The target is O-acetyl-ADP-ribose deacetylase (Regulator of RNase III).

Target sequence: MVDVTVTPEPVTELPDNTIFVFGSNKAGFHGGGAARYAHQHFGAEWGVGDGATGRCYAIDTMSGWEEMRAAVERFLAYAAEHPDLTFWVSRLGTGIAGYPVTEVASLFTHHGDNVVLPASFQTH

Starting minibinder sequence: QLPLRFKGPPKFRSAADYEAFAEANFDRAKRYVASGRMTRAQFNEWADRFHDIVRRPFDKLLKNQ

Predicted structure:
Amino acid sequence: MVDVTVTPEPVTELPDNTIFVFGSNKAGFHGGGAARYAHQHFGAEWGVGDGATGRCYAIDTMSGWEEMRAAVERFLAYAAEHPDLTFWVSRLGTGIAGYPVTEVASLFTHHGDNVVLPASFQTH
Amino acid sequence: QLPLRFKGPPKFRSAADYEAFAEANFDRAKRYVASGRMTRAQFNEWADRFHDIVRRPFDKLLKNQ
């Protein structure tokens, strides 16, 4: 049985009713890393850098901090509206976008029970 | 068959250069779709080809670091 208290690193398969949440750019160029994998396997679409497509949800991490905060807020609202889905959040924003893990983790402090975070975003 | 072309990728100094190049070209391609000069299907085909072309020099950059 997979332990779902933390998002696996990496995510290569999704359980039923599970959505992969990944860091994107505004333009929806899914050329590498988690975004490339999501495009190849989970239905991320070229040109869509924000919101749900297929079995994934894109969060724009590349348009500045205030835009990223707003994008995470949109995601959390979306997740709250879909309590029958589970959302596996990747370590988004800490790679090419370059934000410190602690800053990004702070955006997820208040989330519903259906949002699963990677180990590095867990606050103690 | 594709109505939008791009010049070959520049030599990328960093992942940020790669992302900026790709975003600029995607922004232009998305404007073509919005204006009706490209269909969504044409955009997807263009994007696949664009990715194939630009990924190789970026992968080479990563290998040499």
């Amino acid at each position: 049985m997979v332990d779902v208290t933390v998002t696996p690193e990496p995510v290569t398969e999704l359980p039923d009713n599970t959505i992969f949440v990944f860091g994107s750019n505004k333009a929806g160029f899914h050329g590498g890393g988690a975004a490339r994998y999501a495009h190849q396997h989970f239905g991320a679409e070229w040109g869509v850098g924000d919101g749900a497509t297929g079995r994934c949800y894109a969060i724009d991490t590349m348009s500045g901090w205030e835009e990223m905060r707003a994008a995470v807020e949109r995601f959390l609202a979306y997740a709250a509206e879909h309590p029958d889905l589970t959302f596996w959040v990747s370590r988004l924003g800490t790679g090419i976008a370059g934000y410190p893990v602690t800053e990004v983790a702070s955006l997820f402090t208040h989330h519903g029970d259906n949002v699963v975070l990677p180990a590095s975003f867990q606050t103690h | 068959q594709l109505p939008l072309r791009f010049k070959g990728p520049p030599k990328f100094r960093s992942a940020a250069d790669y992302e900026a190049f790709a975003e600029a070209n995607f922004d232009r391609a998305k404007r073509y779709v919005a204006s009706g000069r490209m269909t969504r299907a044409q955009f997807n085909e263009w994007a696949d080809r664009f990715h194939d072309i630009v990924r190789r020099p970026f992968d080479k950059l990563l290998k040499n670091q």

All structures here are computed, so every effect on binding is a prediction rather than a measurement.

## Round 1: E19->Q

E19, on the binder's first helix, hydrogen bonds to target N25 and rests against target I96. Glutamine keeps its shape and removes its charge.

Predicted affinity rises, and the variant becomes the working design. Q19 only grazes target N25, so new contacts do not explain the gain. A neutral amide may be easier to accommodate than a carboxylate near the target's hydrophobic I96.

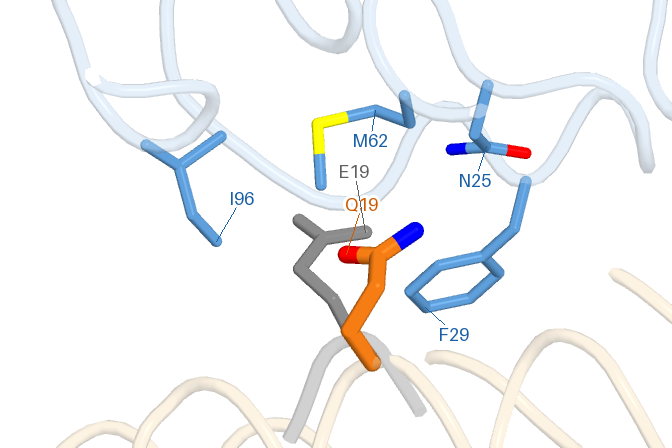
E19->Q, with the old side chain in gray, the new one in orange, and target N25, F29, M62 and I96 in blue. Throughout, dashed lines are the polar contacts of just the one model drawn; only those that persist from model to model count as bonds in the text.

## Round 2: F50->L

On the binder's second helix, F50 lies against target F29. Leucine is also hydrophobic, but smaller and not aromatic.

Predicted affinity falls sharply, so F50 stays. L50 still meets target F29, but the surrounding contacts shift: binder A15, V54 and F58 reach the target, while binder E23 leaves target N25 and A27. The larger ring probably seats the binder in a way that leucine cannot.

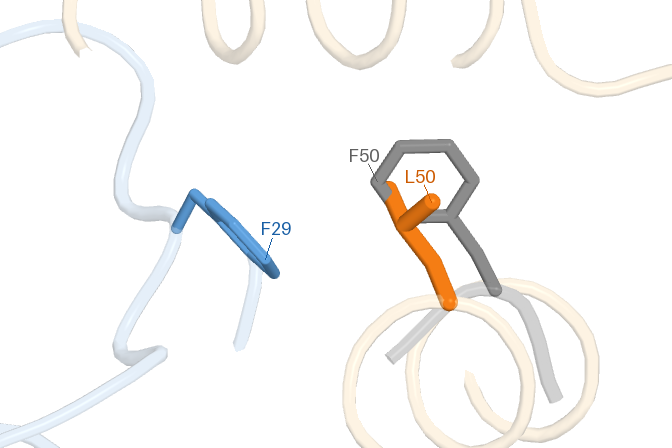
F50->L beside target F29.

## Round 3: Y18->F

Binder Y18 leans on target F29 from the first helix. The mutation removes only its hydroxyl group.

Predicted affinity rises, and F18 joins the working design. The new ring has no consistent contact of its own, but binder V54 and F58 now meet target F29, and binder A15 meets target I96. Shedding a polar group may let this hydrophobic patch settle together more comfortably.

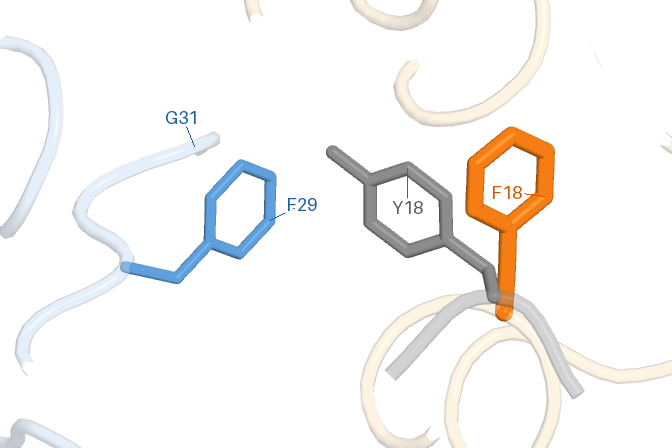
Y18->F with target F29 and G31.

## Round 4: Q19->N

In the current working design, binder Q19 rests on target I96. Asparagine carries the same amide on a side chain one carbon shorter.

The result is a fall in predicted affinity, and Q19 is retained. N19 only brushes target N25 and M62. Binder F18 gains target F29, but binder A22 and E23 lose their packing. In this setting, the shorter amide seems unable to reach its partners well.

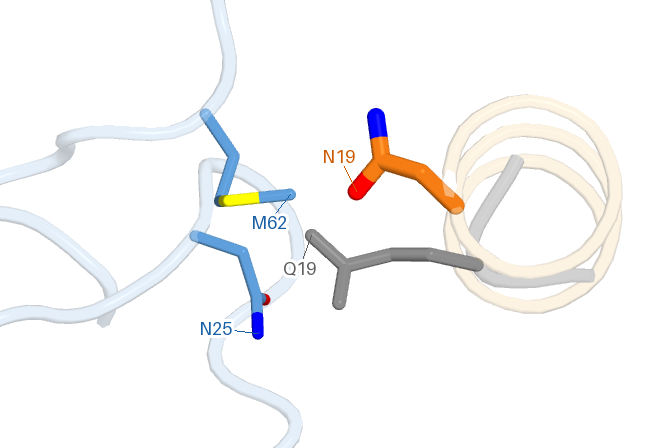
Q19->N near target N25 and M62, with the old binder laid onto the new pose.

## Round 5: E23->V/L62->Y

Binder E23, in the first helix, lies against target N25 and A27. Binder L62, late in the second, skims target G32, G33 and I96. The mutations trade an acid for a branched hydrocarbon and a leucine for an aromatic ring.

Predicted affinity falls steeply, and neither is kept. V23 touches target A27 and Y62 touches target I96, which binder F58 no longer reaches. Valine's poor fit to helices or tyrosine's bulk could be responsible, but the pair does not separate them.

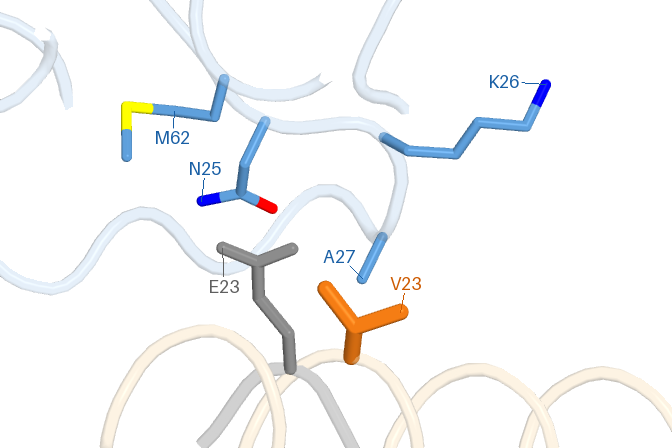
E23->V with target N25, K26, A27 and M62.

## Round 6: L61->Y

L61 sits near the end of the binder's second helix and has no lasting contact with the target. Tyrosine makes it larger and more polar.

There is a large fall in predicted affinity, and L61 remains. Y61 also finds no partner, while binder A15 and F58 lose target I96 and binder V54 loses target F29. The effect appears indirect, perhaps through the way the binder's helices sit together.

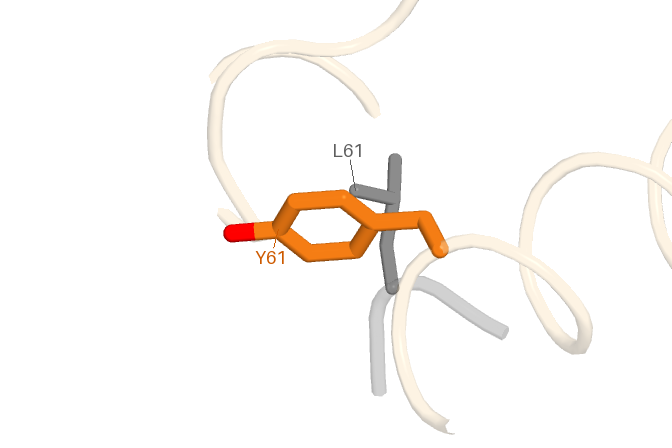
L61->Y, with the old binder laid onto the new pose and no target residue close enough to draw.

## Round 7: H51->Q

From the second helix, binder H51 nestles among target F29, G31, R36 and W46 and hydrogen bonds to the backbone of G31. Glutamine offers similar polar groups without a ring.

Predicted affinity falls a long way, so the histidine stays. Q51 preserves the hydrogen bond and the packing against target G31 and W46, but misses F29 and R36. This suggests that the ring's fit matters in addition to the bond it makes.

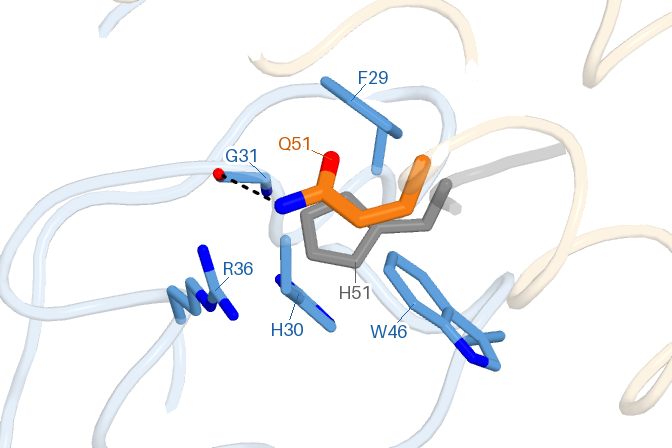
H51->Q among target F29, H30, G31, R36 and W46.

## Round 8: D59->L

Binder D59, on the second helix, forms a salt bridge with target R36 in the working design. Leucine has a similar branched outline but no charge.

Predicted affinity falls heavily, and the mutation is dropped. The variant cannot be placed reliably on the target, so it offers no contacts to interpret. Losing a negative charge near the target's arginine is a plausible cause.

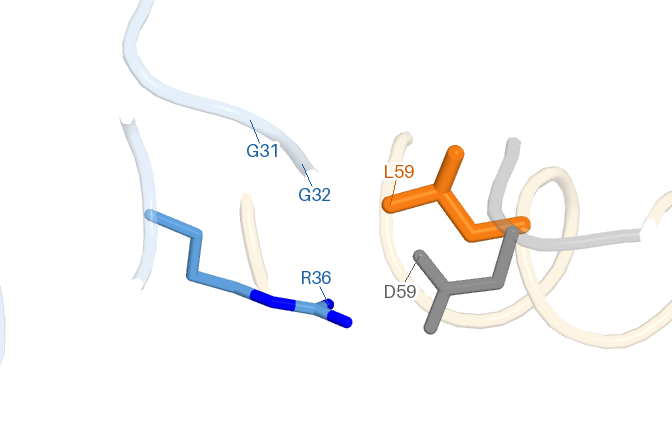
D59->L near target G31, G32 and R36, with the variant laid onto the earlier design's pose.

## Round 9: E23->L

Binder E23, which contacts target N25 and A27, now changes alone. Leucine is hydrophobic and well suited to a helix.

Predicted affinity falls markedly, leaving E23 in place. L23 lies against target K26 and A27. Elsewhere, binder F26 exchanges target G28 for G47, and binder D59 loses its salt bridge to target R36. A bulky nonpolar group against this partly polar loop may shift the whole binder.

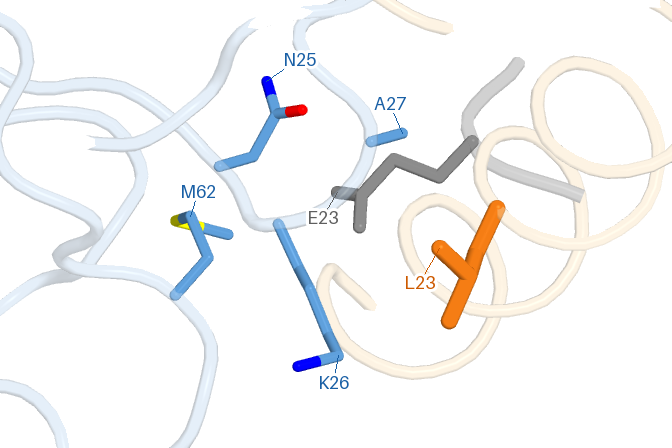
E23->L with target N25, K26, A27 and M62.

## Round 10: D59->Y

This mutation replaces binder D59, the salt bridge partner of target R36, with a large neutral ring that can still hydrogen bond.

A steep fall in predicted affinity follows, and D59 is kept. Y59 makes no stable contact, binder A15 and F58 come off target I96, and binder F26 comes off target A27. As with leucine, the missing negative charge is a likely contributor.

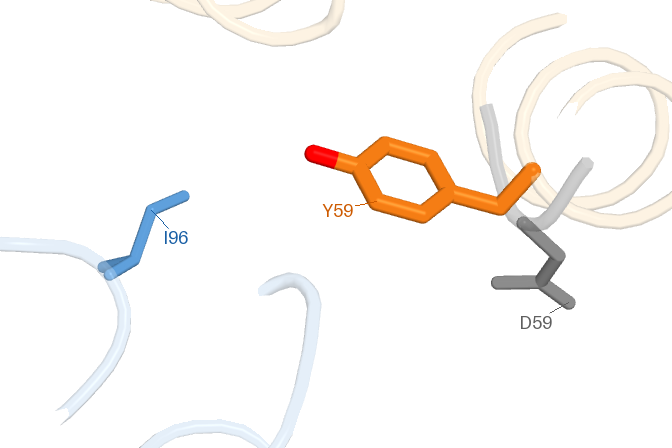
D59->Y and target I96, with the old binder laid onto the new pose.

## Round 11: Q19->N/A22->G

Two residues about a turn apart on the binder's first helix shrink together. Q19 rests on target I96, and A22 rests on target F29.

Predicted affinity rises, and both mutations enter the working design. N19 hydrogen bonds to target N25 while touching I96, and G22 only grazes target F29. Binder F18 now meets target F29 and G31, and binder E23 bonds to the backbone of target A27, although binder F58 loses its packing.

Q19->N alone lowers predicted affinity in round 4, so its effect depends on context. Removing the methyl at binder position 22 may let the helix approach closely enough for the shorter amide to reach. A22->G is not tested alone.

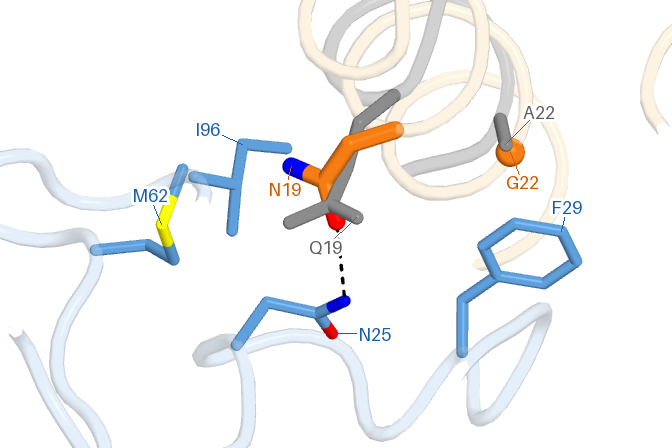
Q19->N/A22->G with target N25, F29, M62 and I96.

## Round 12: F43->S

Binder F43, in the second helix, covers target W46 and G47. Serine puts a small hydroxyl where the ring was.

Predicted affinity falls drastically, and F43 stays. No dependable arrangement of the complex emerges. Serine presumably cannot replace the broad nonpolar surface that phenylalanine offers to a tryptophan and the exposed backbone of a glycine.

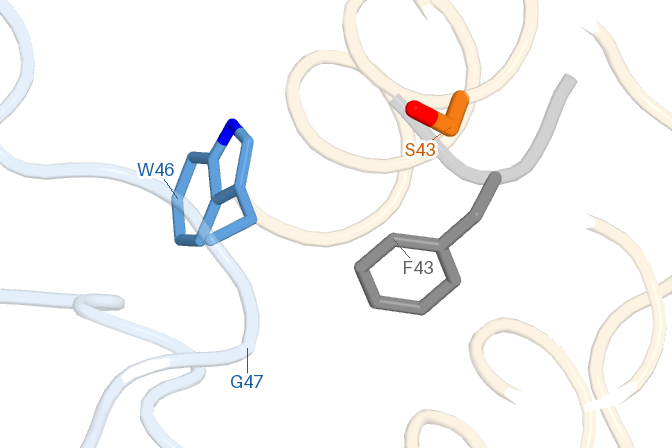
F43->S beside target W46 and G47.

## Round 13: F18->L/F26->W

Both positions lie on the binder's first helix. F18 touches target F29 and G31, while F26 fits among target A27, G28, F29, W46 and G47. One side chain gets smaller and the other larger.

Together they bring a large fall in predicted affinity and are discarded. The binder's position on the target becomes uncertain. Lost packing at position 18, crowding at position 26, or both could account for this.

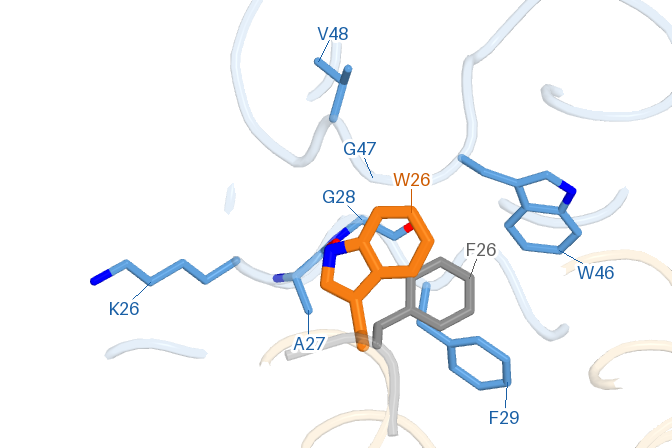
F26->W near target A27, G28, F29, W46 and G47, with the variant laid onto the earlier design's pose.

## Round 14: D59->E

In the present working design, binder D59 no longer holds a steady contact with the target. Glutamate keeps the charge and extends it by one carbon.

Predicted affinity is essentially unchanged, and the working design keeps D59. E59 does form a salt bridge with target R36. Its benefit may be offset by the cost of ordering a longer side chain and displacing water.

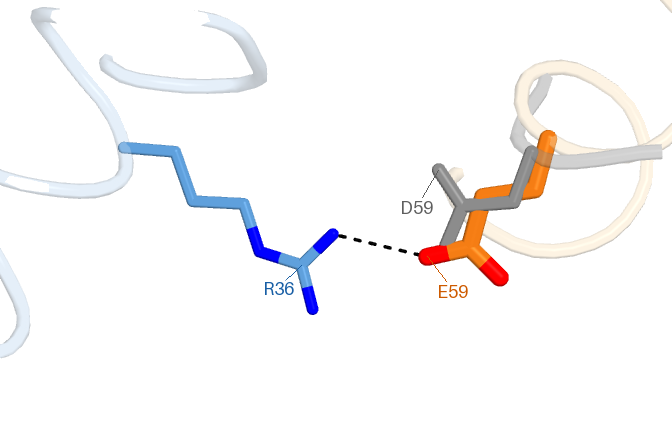
D59->E beside target R36.

## Round 15: F26->W

Binder F26 now changes by itself. Its ring spans two target loop segments, touching A27, G28 and F29 on one and W46 and G47 on the other.

Predicted affinity falls sharply, so F26 is retained. Again there is no trustworthy placement of the binder. Tryptophan is probably too large for the space between the loops. This mutation could be enough to explain round 13, leaving the effect of F18->L unknown.

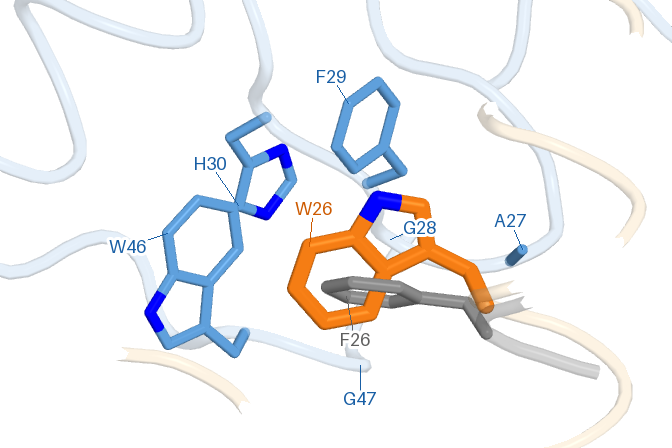
F26->W among target A27, G28, F29, H30, W46 and G47, with the variant laid onto the earlier design's pose.

## Round 16: A47->G

The methyl group of binder A47, in the second helix, presses against target W46. Glycine removes it.

Predicted affinity falls far below that of the working design, which keeps A47. G47 hardly reaches target W46, binder N19 loses its hydrogen bond to target N25, and binder F26 loses target A27 and G47. The methyl likely fills a small space beside the tryptophan, and glycine may also loosen the helix.

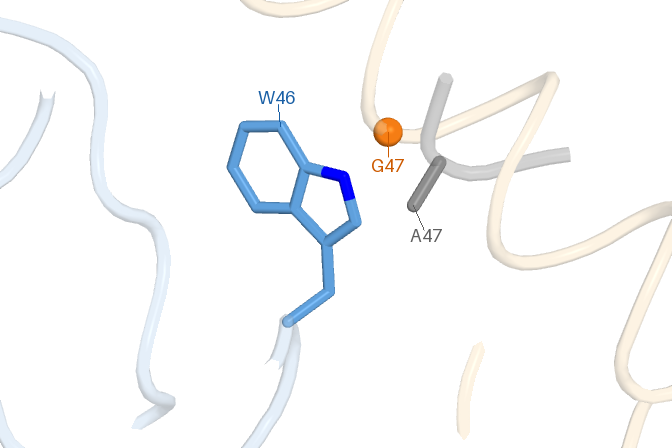
A47->G beside target W46.

## Round 17: E23->A

Binder E23 now lies against target N25 and A27 and hydrogen bonds to the backbone of target K26 and A27. Alanine trims it to a methyl group.

Predicted affinity holds about level, and the mutation is not carried forward. A23 makes only glancing contact with target N25, A27 and F29. The glutamate's hydrogen bonds therefore seem to add little overall. Leucine's cost in round 9 may reflect its nonpolar bulk more than the lost acid, though the working design has since changed.

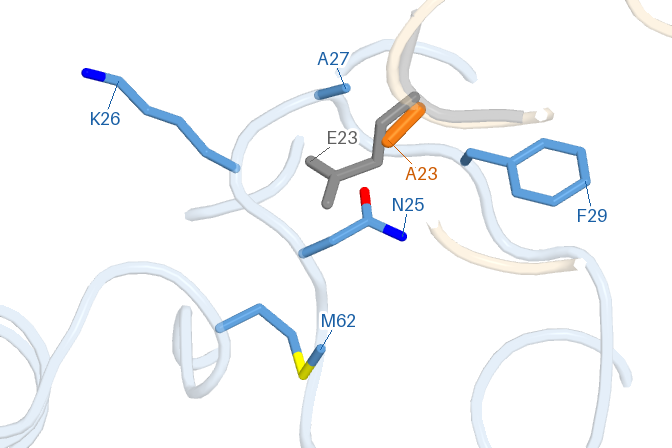
E23->A with target N25, K26, A27, F29 and M62.

## Round 18: D59->L

Leucine replaces binder D59 again, this time in a working design where the aspartate has no persistent target partner.

Predicted affinity falls steeply, and D59 stays. The variant has no reliable bound position, and a broken salt bridge cannot be the whole explanation. Since glutamate is tolerated while leucine and tyrosine are not, an acid here may support the binder's own structure or balance the charge near target R36.

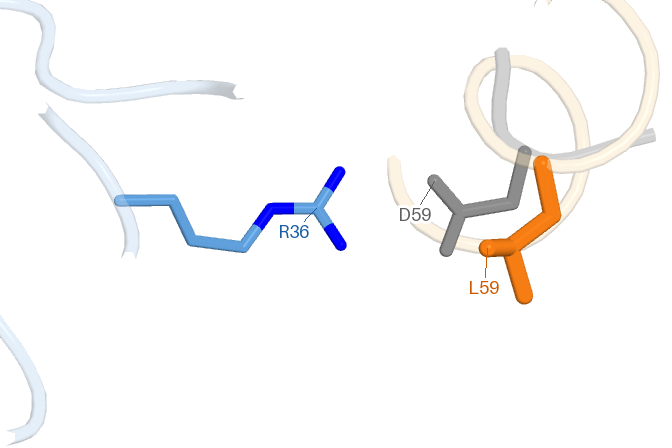
D59->L near target R36, with the variant laid onto the earlier design's pose.

## Round 19: V54->T

Binder V54, on the second helix, lightly touches target F29. Threonine has nearly the same shape, with a hydroxyl in place of one methyl.

Predicted affinity scarcely moves, and V54 remains. T54 brushes target F29 just as lightly. The position is probably peripheral enough to accept a small polar group.

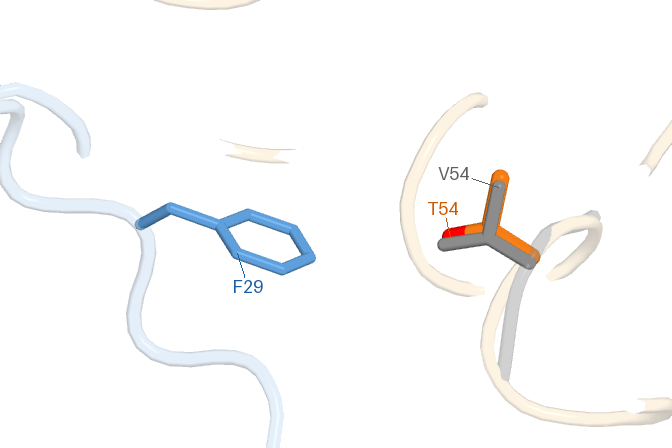
V54->T beside target F29.

## The final design

The best design is the one from round 11. It differs from the start by Y18->F/E19->N/A22->G, and its predicted affinity is far higher, with a confidently modeled interface.

Final sequence: QLPLRFKGPPKFRSAADFNAFGEANFDRAKRYVASGRMTRAQFNEWADRFHDIVRRPFDKLLKNQ

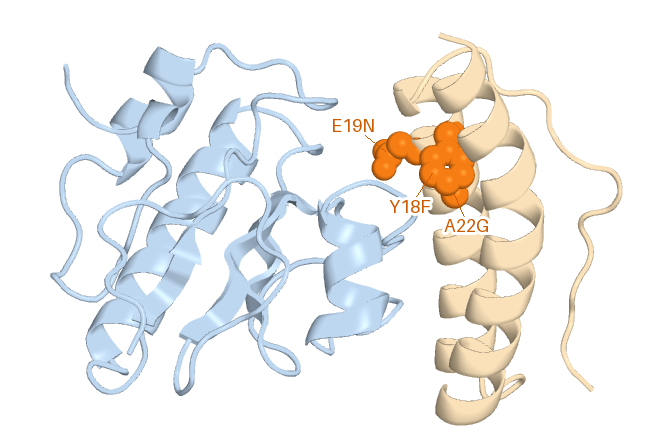
The whole final complex, with the target in pale blue, the binder in pale orange, and side chains that differ from the start as orange spheres.

## What this target wants from a binder

The predictions favor closely fitted packing around target F29 and W46. On the binder, this means phenylalanine at 26, 43 and 50, alanine at 47, and a histidine at 51 that both packs and bonds to the target backbone. Polar contacts surround this core: binder K30 bonds to the backbone of target A27 and G47, binder R40 to target E45 and the W46 backbone, and binder D48 to target W46. These three are never mutated, so their importance is untested.

On the binder's first helix, the predictions prefer phenylalanine to tyrosine at 18, and a neutral amide at 19 facing target N25 and I96. Asparagine is favored there only alongside glycine at 22. On the second helix, they favor an acid at 59, either aspartate or glutamate. Alanine at 23 and threonine at 54 are tolerated.

The predictions argue against enlarging binder F26, replacing the rings at 43, 50 or 51 with smaller side chains, and removing the methyl at 47. They also disfavor a bulky hydrophobic residue at 23, an uncharged leucine or tyrosine at 59, and tyrosine at 61, even though that last position makes no steady contact with the target.